# Fitting an antibody to a bacterial UPF0033 protein

Let's begin with a tyrosine. It sits on a helix of our target, a bacterial UPF0033 domain-containing protein, and the heavy chain of an antibody Fv gathers around it. Every complex we discuss is a computer model, and every binding outcome is a prediction, with nothing measured.

The target: MPDTNTQTLDVRGEICPYPMLRTNRELDDSDPKPESLEVITDHPPALSTIPPEAMKRGYGCEIEEIKPGEWKIKLFK

The starting antibody: VH: QVQLQESGPGLVKPSETLSLTCTVSGFSLTSSYWHWVRQAPGKGLEWLGVINYEGESQYNTPFTSRLTISVDTSKNQFSLKLSSVTAADTAVYYCARSLKNGLDHWGQGTLVTVSS VL: EIVLTQSPDFQSVTPKEKVTITCRASQSVYNNLHWYQQKPDQSPKLLIKHGSELQSGIPSRFSGSGSGTDFTLTINSLEAEDAATYYCQQSASDLWTFGQGTKLEIK

Folding the sequences together gives this model.
């Protein structure tokens, strides 16, 4: 059993609405539901579109800039 | 070269379902995003929604209860169904492609008239 | 919903003149704003993407500028074939929207 099992979803190269849609699919269709999910995006609008939908699903959100033009959106319960 | 062509009935009765198909040639559905846009006579462009090859779709808010966009990869086609139409749905309907951003390929458009 | 407001709605211009069309977004779209030309009875044609990227085959008299909320389409020396309606469009949200259009006519 891994002690730091965090799933990563890479949506770099995707544009609205697909960073949000792919994140929602990962949160909704996984069994069991993820305790945490890290989403990697290079599309700045995703920083505004992903968190509201994740919050509706009970996730907290933190955003980290990995490097200029790339962000990690950390979703956690 | 990518070509898109709309097809379907040009006349639809009120309260019925408008159904259109976009046939894509010269390119596979798997590499792009596929959109429907319409334009009422003398009016501006209205984005209806988008679908990818896996069937994931997003619809413009006014249409979420009436619109279905679907994809058939075996025929290299995607389609639109709009239920419960009224005269306000009379428009030229375009299918279009986006690779990353912008709608860089458009069908020629097909006029659909809603009339009894 | 991100509302795009174009200015002017209509403009009558003389060939060889410079034409400027603006598009203002109700919130930042970053550089995710694109310009289209639509001639009567034709499909729209993509002119410029990402605010300033001129598409292949589009004459160099067309240019775009801006980011965030304020964008401009410029035609530096208008030609008769440029008579058309021009639309801006944003792809910075889950719902794509178009501006209301700007119709250009030639005097």
């Amino acid at each position: 059993m891994p002690d730091t099992n965090t799933q990563t979803l890479d949506v770099r190269g995707e544009i609205c609405p697909y960073p949000m849609l792919r994140t929602n699919r990962e949160l909704d269709d996984s069994d069991p539901k993820p305790e945490s999910l890290e989403v990697i995006t290079d599309h700045p609008p995703a920083l505004s579109t992903i968190p509201p939908e994740a919050m509706k699903r009970g996730y907290g959100c933190e955003i980290e800039e990995i490097k200029p033009g790339e962000w990690k959106i950390k979703l956690f319960k | 070269q990518v070509q898109l062509q709309e097809s379907g009935p040009g006349l639809v009765k009120p309260s019925e379902t408008l159904s259109l198909t976009c046939t894509v040639s010269g390119f596979s559905l798997t590499s792009s995003y596929w959109h429907w846009v319409r334009q009422a006579p003398g009016k501006g462009l209205e984005w209806l929604g988008v679908i990818n090859y896996e069937g994931e779709s997003q619809y413009n808010t006014p249409f979420t209860s009436r619109l279905t966009i679907s994809v058939d990869t075996s025929k290299n086609q995607f389609s639109l169904k709009l239920s419960s139409v009224t005269a306000a749905d009379t428009a030229v309907y375009y299918c279009a492609r986006s690779l990353k951003n912008g709608l860089d390929h458009w069908g020629q458009g097909t006029l659909v008239t809603v009339s009894s | 919903e991100i509302v795009l407001t174009q200015s002017p709605d209509f403009q009558s211009v003389t060939p060889k003149e410079k034409v400027t069309i603006t598009c203002r977004a109700s919130q930042s779209v970053y550089n995710n704003l694109h310009w289209y030309q639509q001639k009567p009875d034709q499909s729209p044609k993509l002119l410029i993407k990402h605010g300033s990227e001129l598409q292949s085959g589009i004459p160099s008299r067309f240019s775009g500028s801006g980011s965030g909320t304020d964008f401009t389409l410029t035609i530096n020396s208008l030609e008769a074939e440029d008579a058309a309606t021009y639309y801006c469009q944003q792809s910075a949200s889950d719902l794509w929207t178009f501006g209301q259009g700007t119709k250009l006519e030639i005097k």

H: and L: mark the antibody's heavy and light chains, target residues have no prefix, and numbering is sequential along each chain.

Our tyrosine is Y18. Before it runs a loop, G13 to P17, and further along its helix come R22 and R25. The light chain covers another patch, around P44 and P45. Each variant is built on the best design so far, the incumbent, and compared with it.

## 1. L:S91W

L:S91, in CDR-L3, only grazes C16 and H43. Making it tryptophan is predicted to weaken binding. The new ring rests against I15 and H43, but L:Y30 loses its contact with P44, so the added bulk may disturb the neighboring fit.

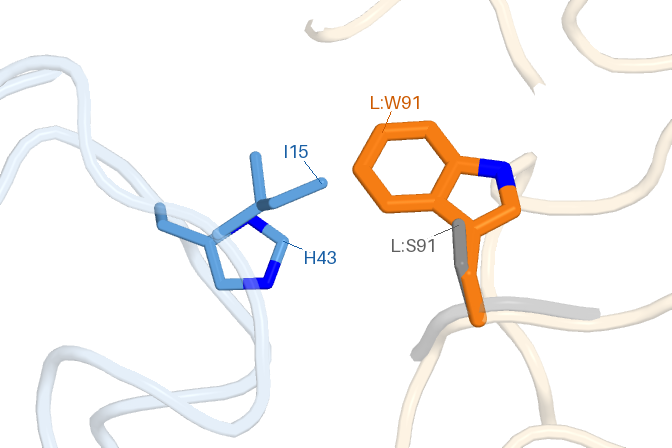
L:S91W beside I15 and H43, with the old side chain gray, the new one orange and target residues blue. Only one of the repeated predictions is pictured each time, with dashes for its possible hydrogen bonds; the description keeps to bonds found in a majority of the models.

## 2. H:V50Y + L:A92Q

Here two small side chains grow: H:V50, lying against P17 and Y18, and L:A92, against P45. Predicted binding weakens sharply, and the antibody cannot be placed reliably. Crowding is plausible, though we cannot say at which position.

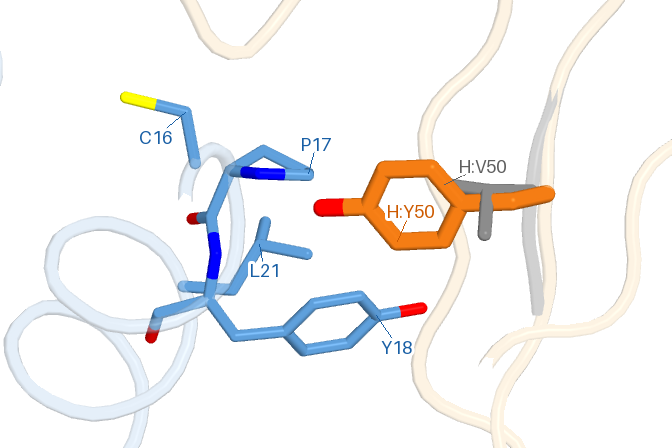
H:V50Y overlaid on the incumbent's pose, with C16, P17, Y18 and L21.

## 3. H:Y33M + L:D94I

H:Y33 hydrogen-bonds to E14 and leans on Y18, while L:D94 meets P17, M20 and T49. Substituting methionine and isoleucine is predicted to weaken binding greatly. No dependable arrangement emerges. Both mutations remove polar groups, and either loss might be responsible.

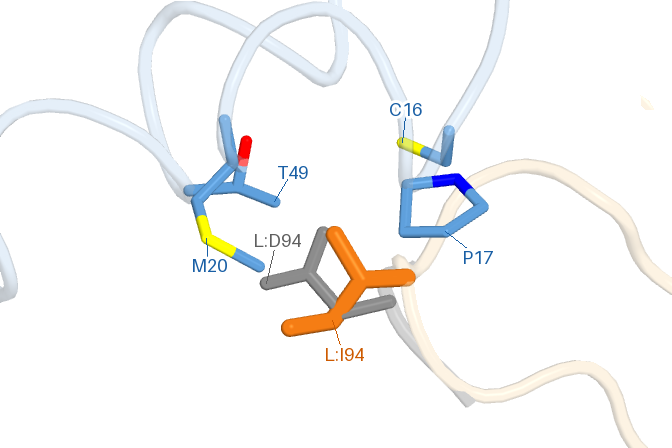
L:D94I overlaid on the incumbent's pose, with C16, P17, M20 and T49.

## 4. H:N101R

Now to CDR-H3, where H:N101 rests on I15. With arginine there, computed binding is far weaker, and the geometry of the complex becomes uncertain. Perhaps there is too little room beside I15 for a long, charged side chain.

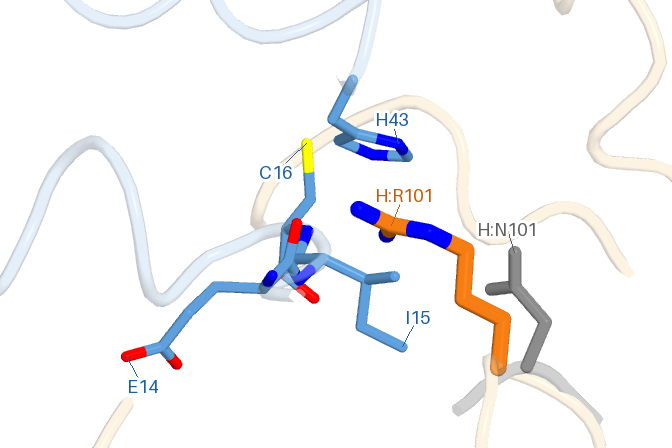
H:N101R overlaid on the incumbent's pose, with E14, I15, C16 and H43.

## 5. H:S57L

H:S57, in CDR-H2, just brushes Y18 and L21. What does a leucine do? It leaves predicted binding essentially unchanged, so we keep the incumbent. The leucine skims those same residues, which suggests the position is too peripheral to reward a greasier side chain.

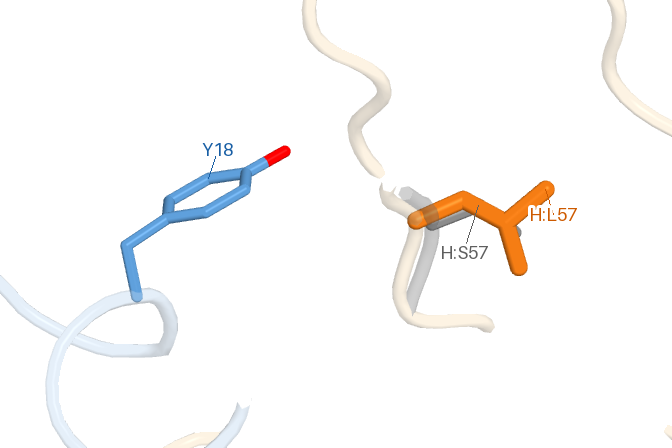
H:S57L beside Y18.

## 6. H:N52V + H:N101T

Two asparagines become beta-branched residues. H:N52 sits against Y18 and shares a backbone hydrogen bond with it, and H:N101 contacts I15. The pair is predicted to weaken binding severely. Branching close to the backbone may fit poorly at either site, but we have no trustworthy structure to check.

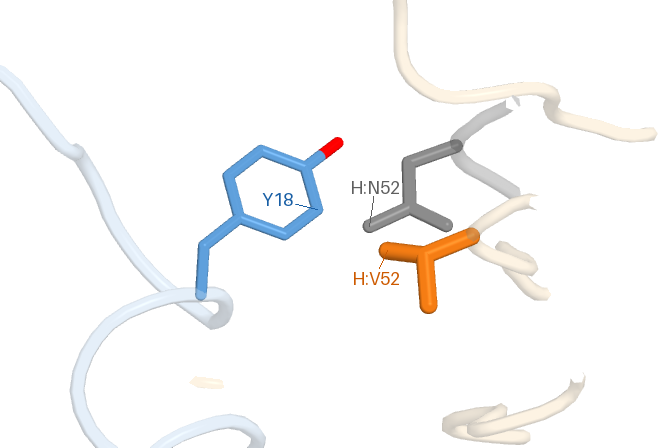
H:N52V beside Y18.

## 7. L:Y30W + L:A92E

L:Y30 covers P44 and P45, and L:A92 also touches P45. With tryptophan and glutamate in their places, modelled binding falls steeply, and the contacts cannot be read with confidence. A larger ring could crowd the prolines, or a charge could be costly against their nonpolar surface.

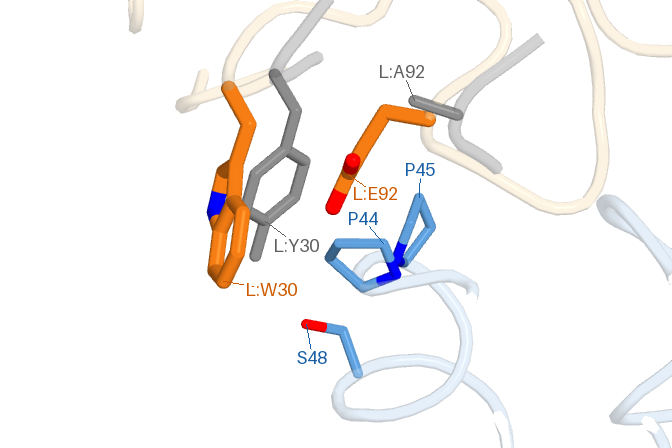
L:Y30W + L:A92E with P44, P45 and S48.

## 8. L:S91K + L:A92L

These neighbors in CDR-L3 both grow, the serine from the fringe of C16 and H43, the alanine from its seat on P45. Binding is predicted to weaken drastically, with no settled placement. Together with the earlier enlargements here, this hints that space is tight.

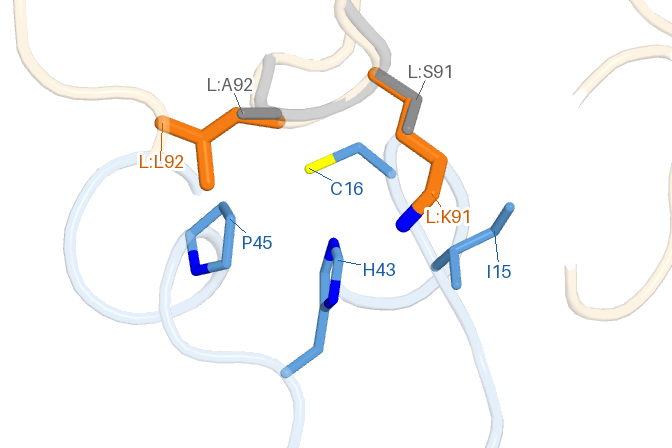
L:S91K + L:A92L overlaid on the incumbent's pose, with I15, C16, H43 and P45.

## 9. H:N52D + L:Y30L

The asparagine against Y18 becomes aspartate, and the tyrosine over P44 and P45 becomes leucine. This is predicted to strengthen binding, and the variant becomes the incumbent.

H:D52 keeps the Y18 contacts and adds a salt bridge to R22. L:L30 still covers the prolines, and H:K100 now reaches G13. Aspartate offers nearly asparagine's shape with a charge that complements arginine. That is an attractive explanation, but the leucine may contribute too.

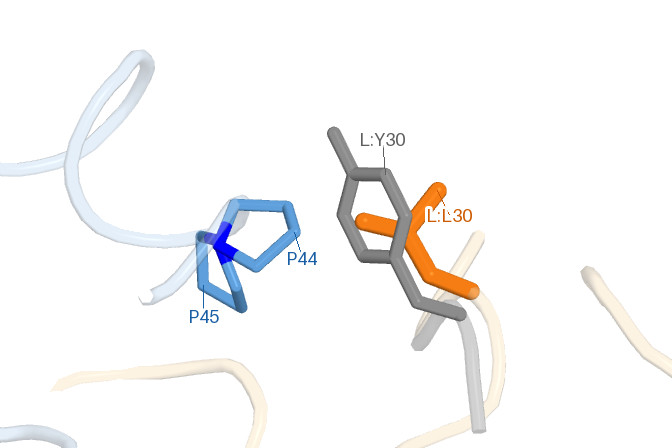
L:Y30L with P44 and P45.

## 10. H:Y33A

In our new incumbent, H:Y33 hydrogen-bonds to E14 and nestles against E14, I15 and Y18. Cutting it back to alanine is predicted to weaken binding greatly, leaving no reliable bound structure. Since this mutation comes alone, we can infer that the tyrosine is an anchor, probably by spanning the target's loop and helix.

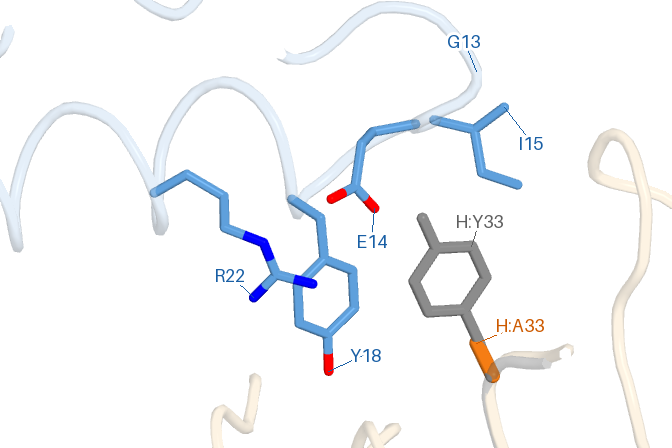
H:Y33A overlaid on the incumbent's pose, with G13, E14, I15, Y18 and R22.

## 11. H:V50P

Back to the valine against P17 and Y18, this time with proline. Predicted binding holds about level, and valine stays. Proline makes the same contacts, so a compact, nonpolar side chain seems sufficient.

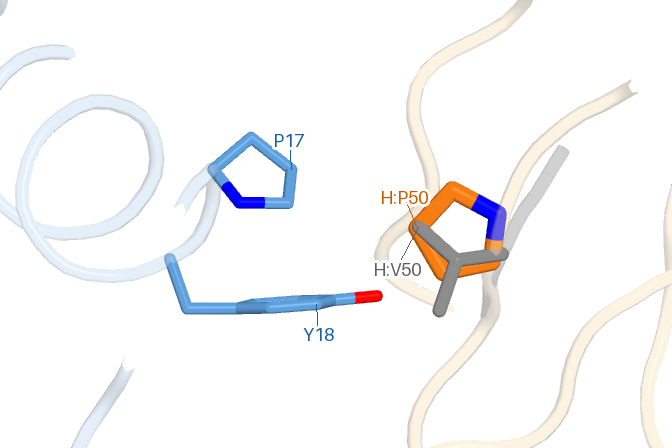
H:V50P with P17 and Y18.

## 12. L:N32Y

L:N32, in CDR-L1, scarcely reaches H43 and P45. A tyrosine here is predicted to strengthen binding, and we carry it forward. Its ring lies against both residues, although H:K100 loses its contact with G13. Aromatic rings pair well with histidine and proline, and this one likely fills space that asparagine leaves open.

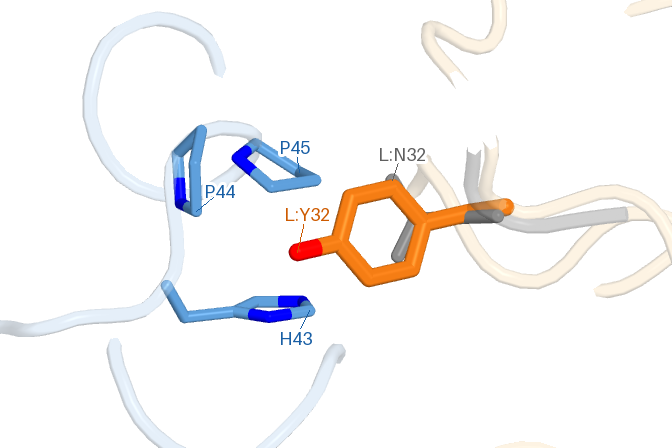
L:N32Y with H43, P44 and P45.

## 13. H:D52N + L:D94I

H:D52, on Y18 and bridged to R22, returns to asparagine, while L:D94, against P17, M20 and T49, becomes isoleucine. The computed result is much weaker binding.

Isoleucine keeps the same neighbors and asparagine still holds Y18, but its bridge to R22 is gone. H:E54 also loses a salt bridge to R25, and H:E56 its contact with L21, while H:K100 gains a hydrogen bond to the G13 backbone. Lost charge pairing is a likely cause, though we cannot divide the cost between the mutations.

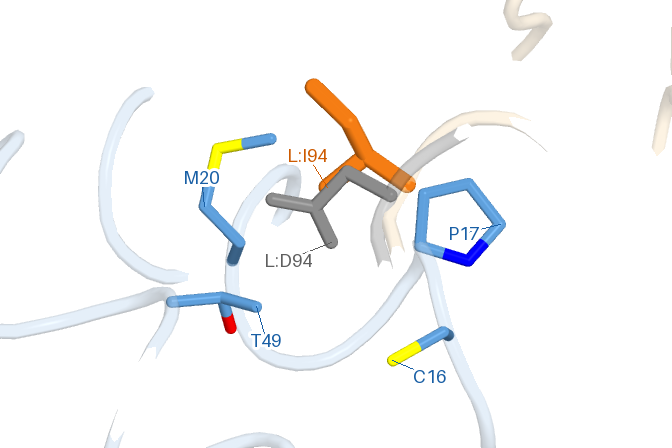
L:D94I with C16, P17, M20 and T49.

## 14. H:D52L

Now that same aspartate, partner to Y18 and R22, changes alone. Leucine is predicted to weaken binding by a wide margin. The Y18 contacts survive, backbone hydrogen bond included, yet R22 loses its salt bridges to both this position and H:E56. So the negative charge appears to matter beyond simply filling the space.

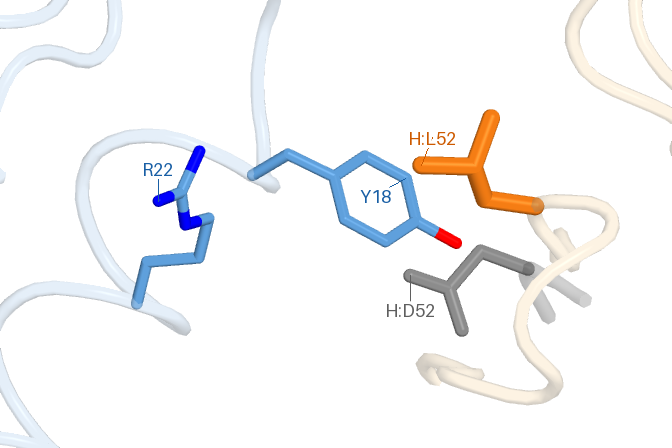
H:D52L with Y18 and R22.

## 15. H:Y33R + H:K100T

Arginine replaces the tyrosine that bonds to E14 and lies on I15 and Y18, and threonine replaces a lysine that only skims I15. Predicted binding drops heavily, and the model finds no convincing fit. Arginine could in principle pair with E14, but the alanine variant suggests that losing the tyrosine is damaging enough. The threonine's share is unknown.

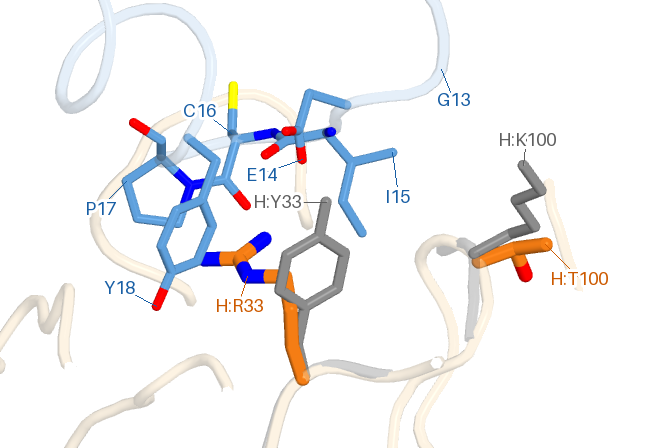
H:Y33R + H:K100T overlaid on the incumbent's pose, with G13 through Y18.

## 16. H:N101S

The asparagine resting on I15 shrinks to serine. This is predicted to strengthen binding, and we keep it. Serine hardly meets I15, but next door H:K100 gains a hydrogen bond to the G13 backbone. A smaller side chain may let CDR-H3 settle more comfortably. That would fit arginine's poor showing, while threonine, tried only alongside another mutation, tells us little.

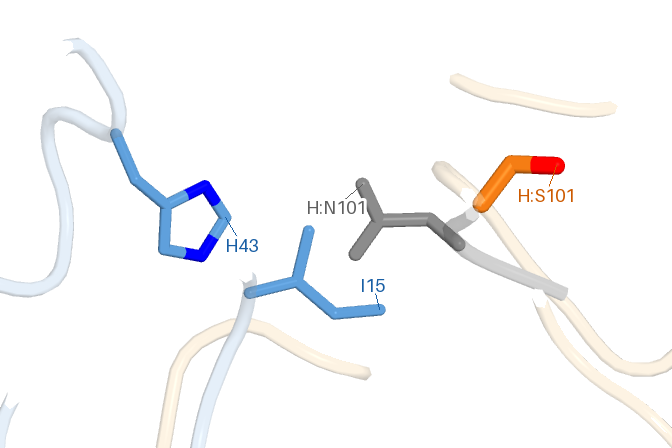
H:N101S with I15 and H43.

## What this target wants

The best design overall carries H:N52D + H:N101S + L:Y30L + L:N32Y and is predicted to bind far more strongly than the start.

Its sequence: VH: QVQLQESGPGLVKPSETLSLTCTVSGFSLTSSYWHWVRQAPGKGLEWLGVIDYEGESQYNTPFTSRLTISVDTSKNQFSLKLSSVTAADTAVYYCARSLKSGLDHWGQGTLVTVSS VL: EIVLTQSPDFQSVTPKEKVTITCRASQSVLNYLHWYQQKPDQSPKLLIKHGSELQSGIPSRFSGSGSGTDFTLTINSLEAEDAATYYCQQSASDLWTFGQGTKLEIK

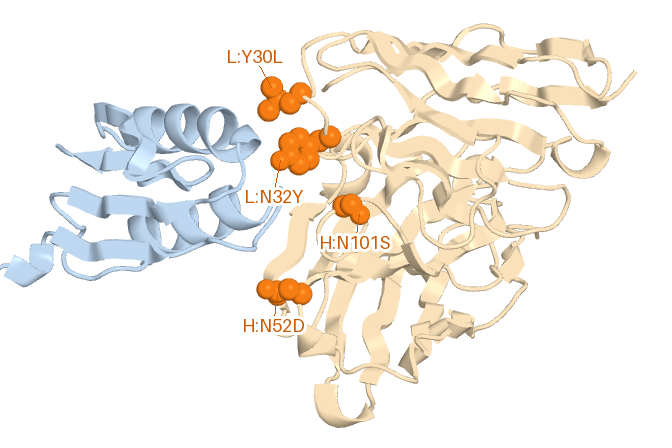
The whole final complex, target pale blue and binder pale orange, with side chains that differ from the start as orange spheres.

So let's return to Y18. Around it, the predictions favor a tyrosine at H:33 that also reaches E14, and a compact nonpolar residue at H:50. Along the helix they favor acids, with H:D52 facing R22 and H:E56 pairing with R22 and R25.

At the target's loop, they favor a small serine at H:101, while H:K100 and L:W96 hydrogen-bond to the backbone of G13 and C16, respectively. Over H43, P44 and P45, the preferred design offers an aromatic ring at L:32, leucine at L:30 and alanine at L:92.

The predictions argue against removing the H:33 ring, neutralizing H:52, or putting bulk at H:101 or L:91. They also lean toward keeping L:A92 and L:D94, though the evidence there comes only from paired mutations.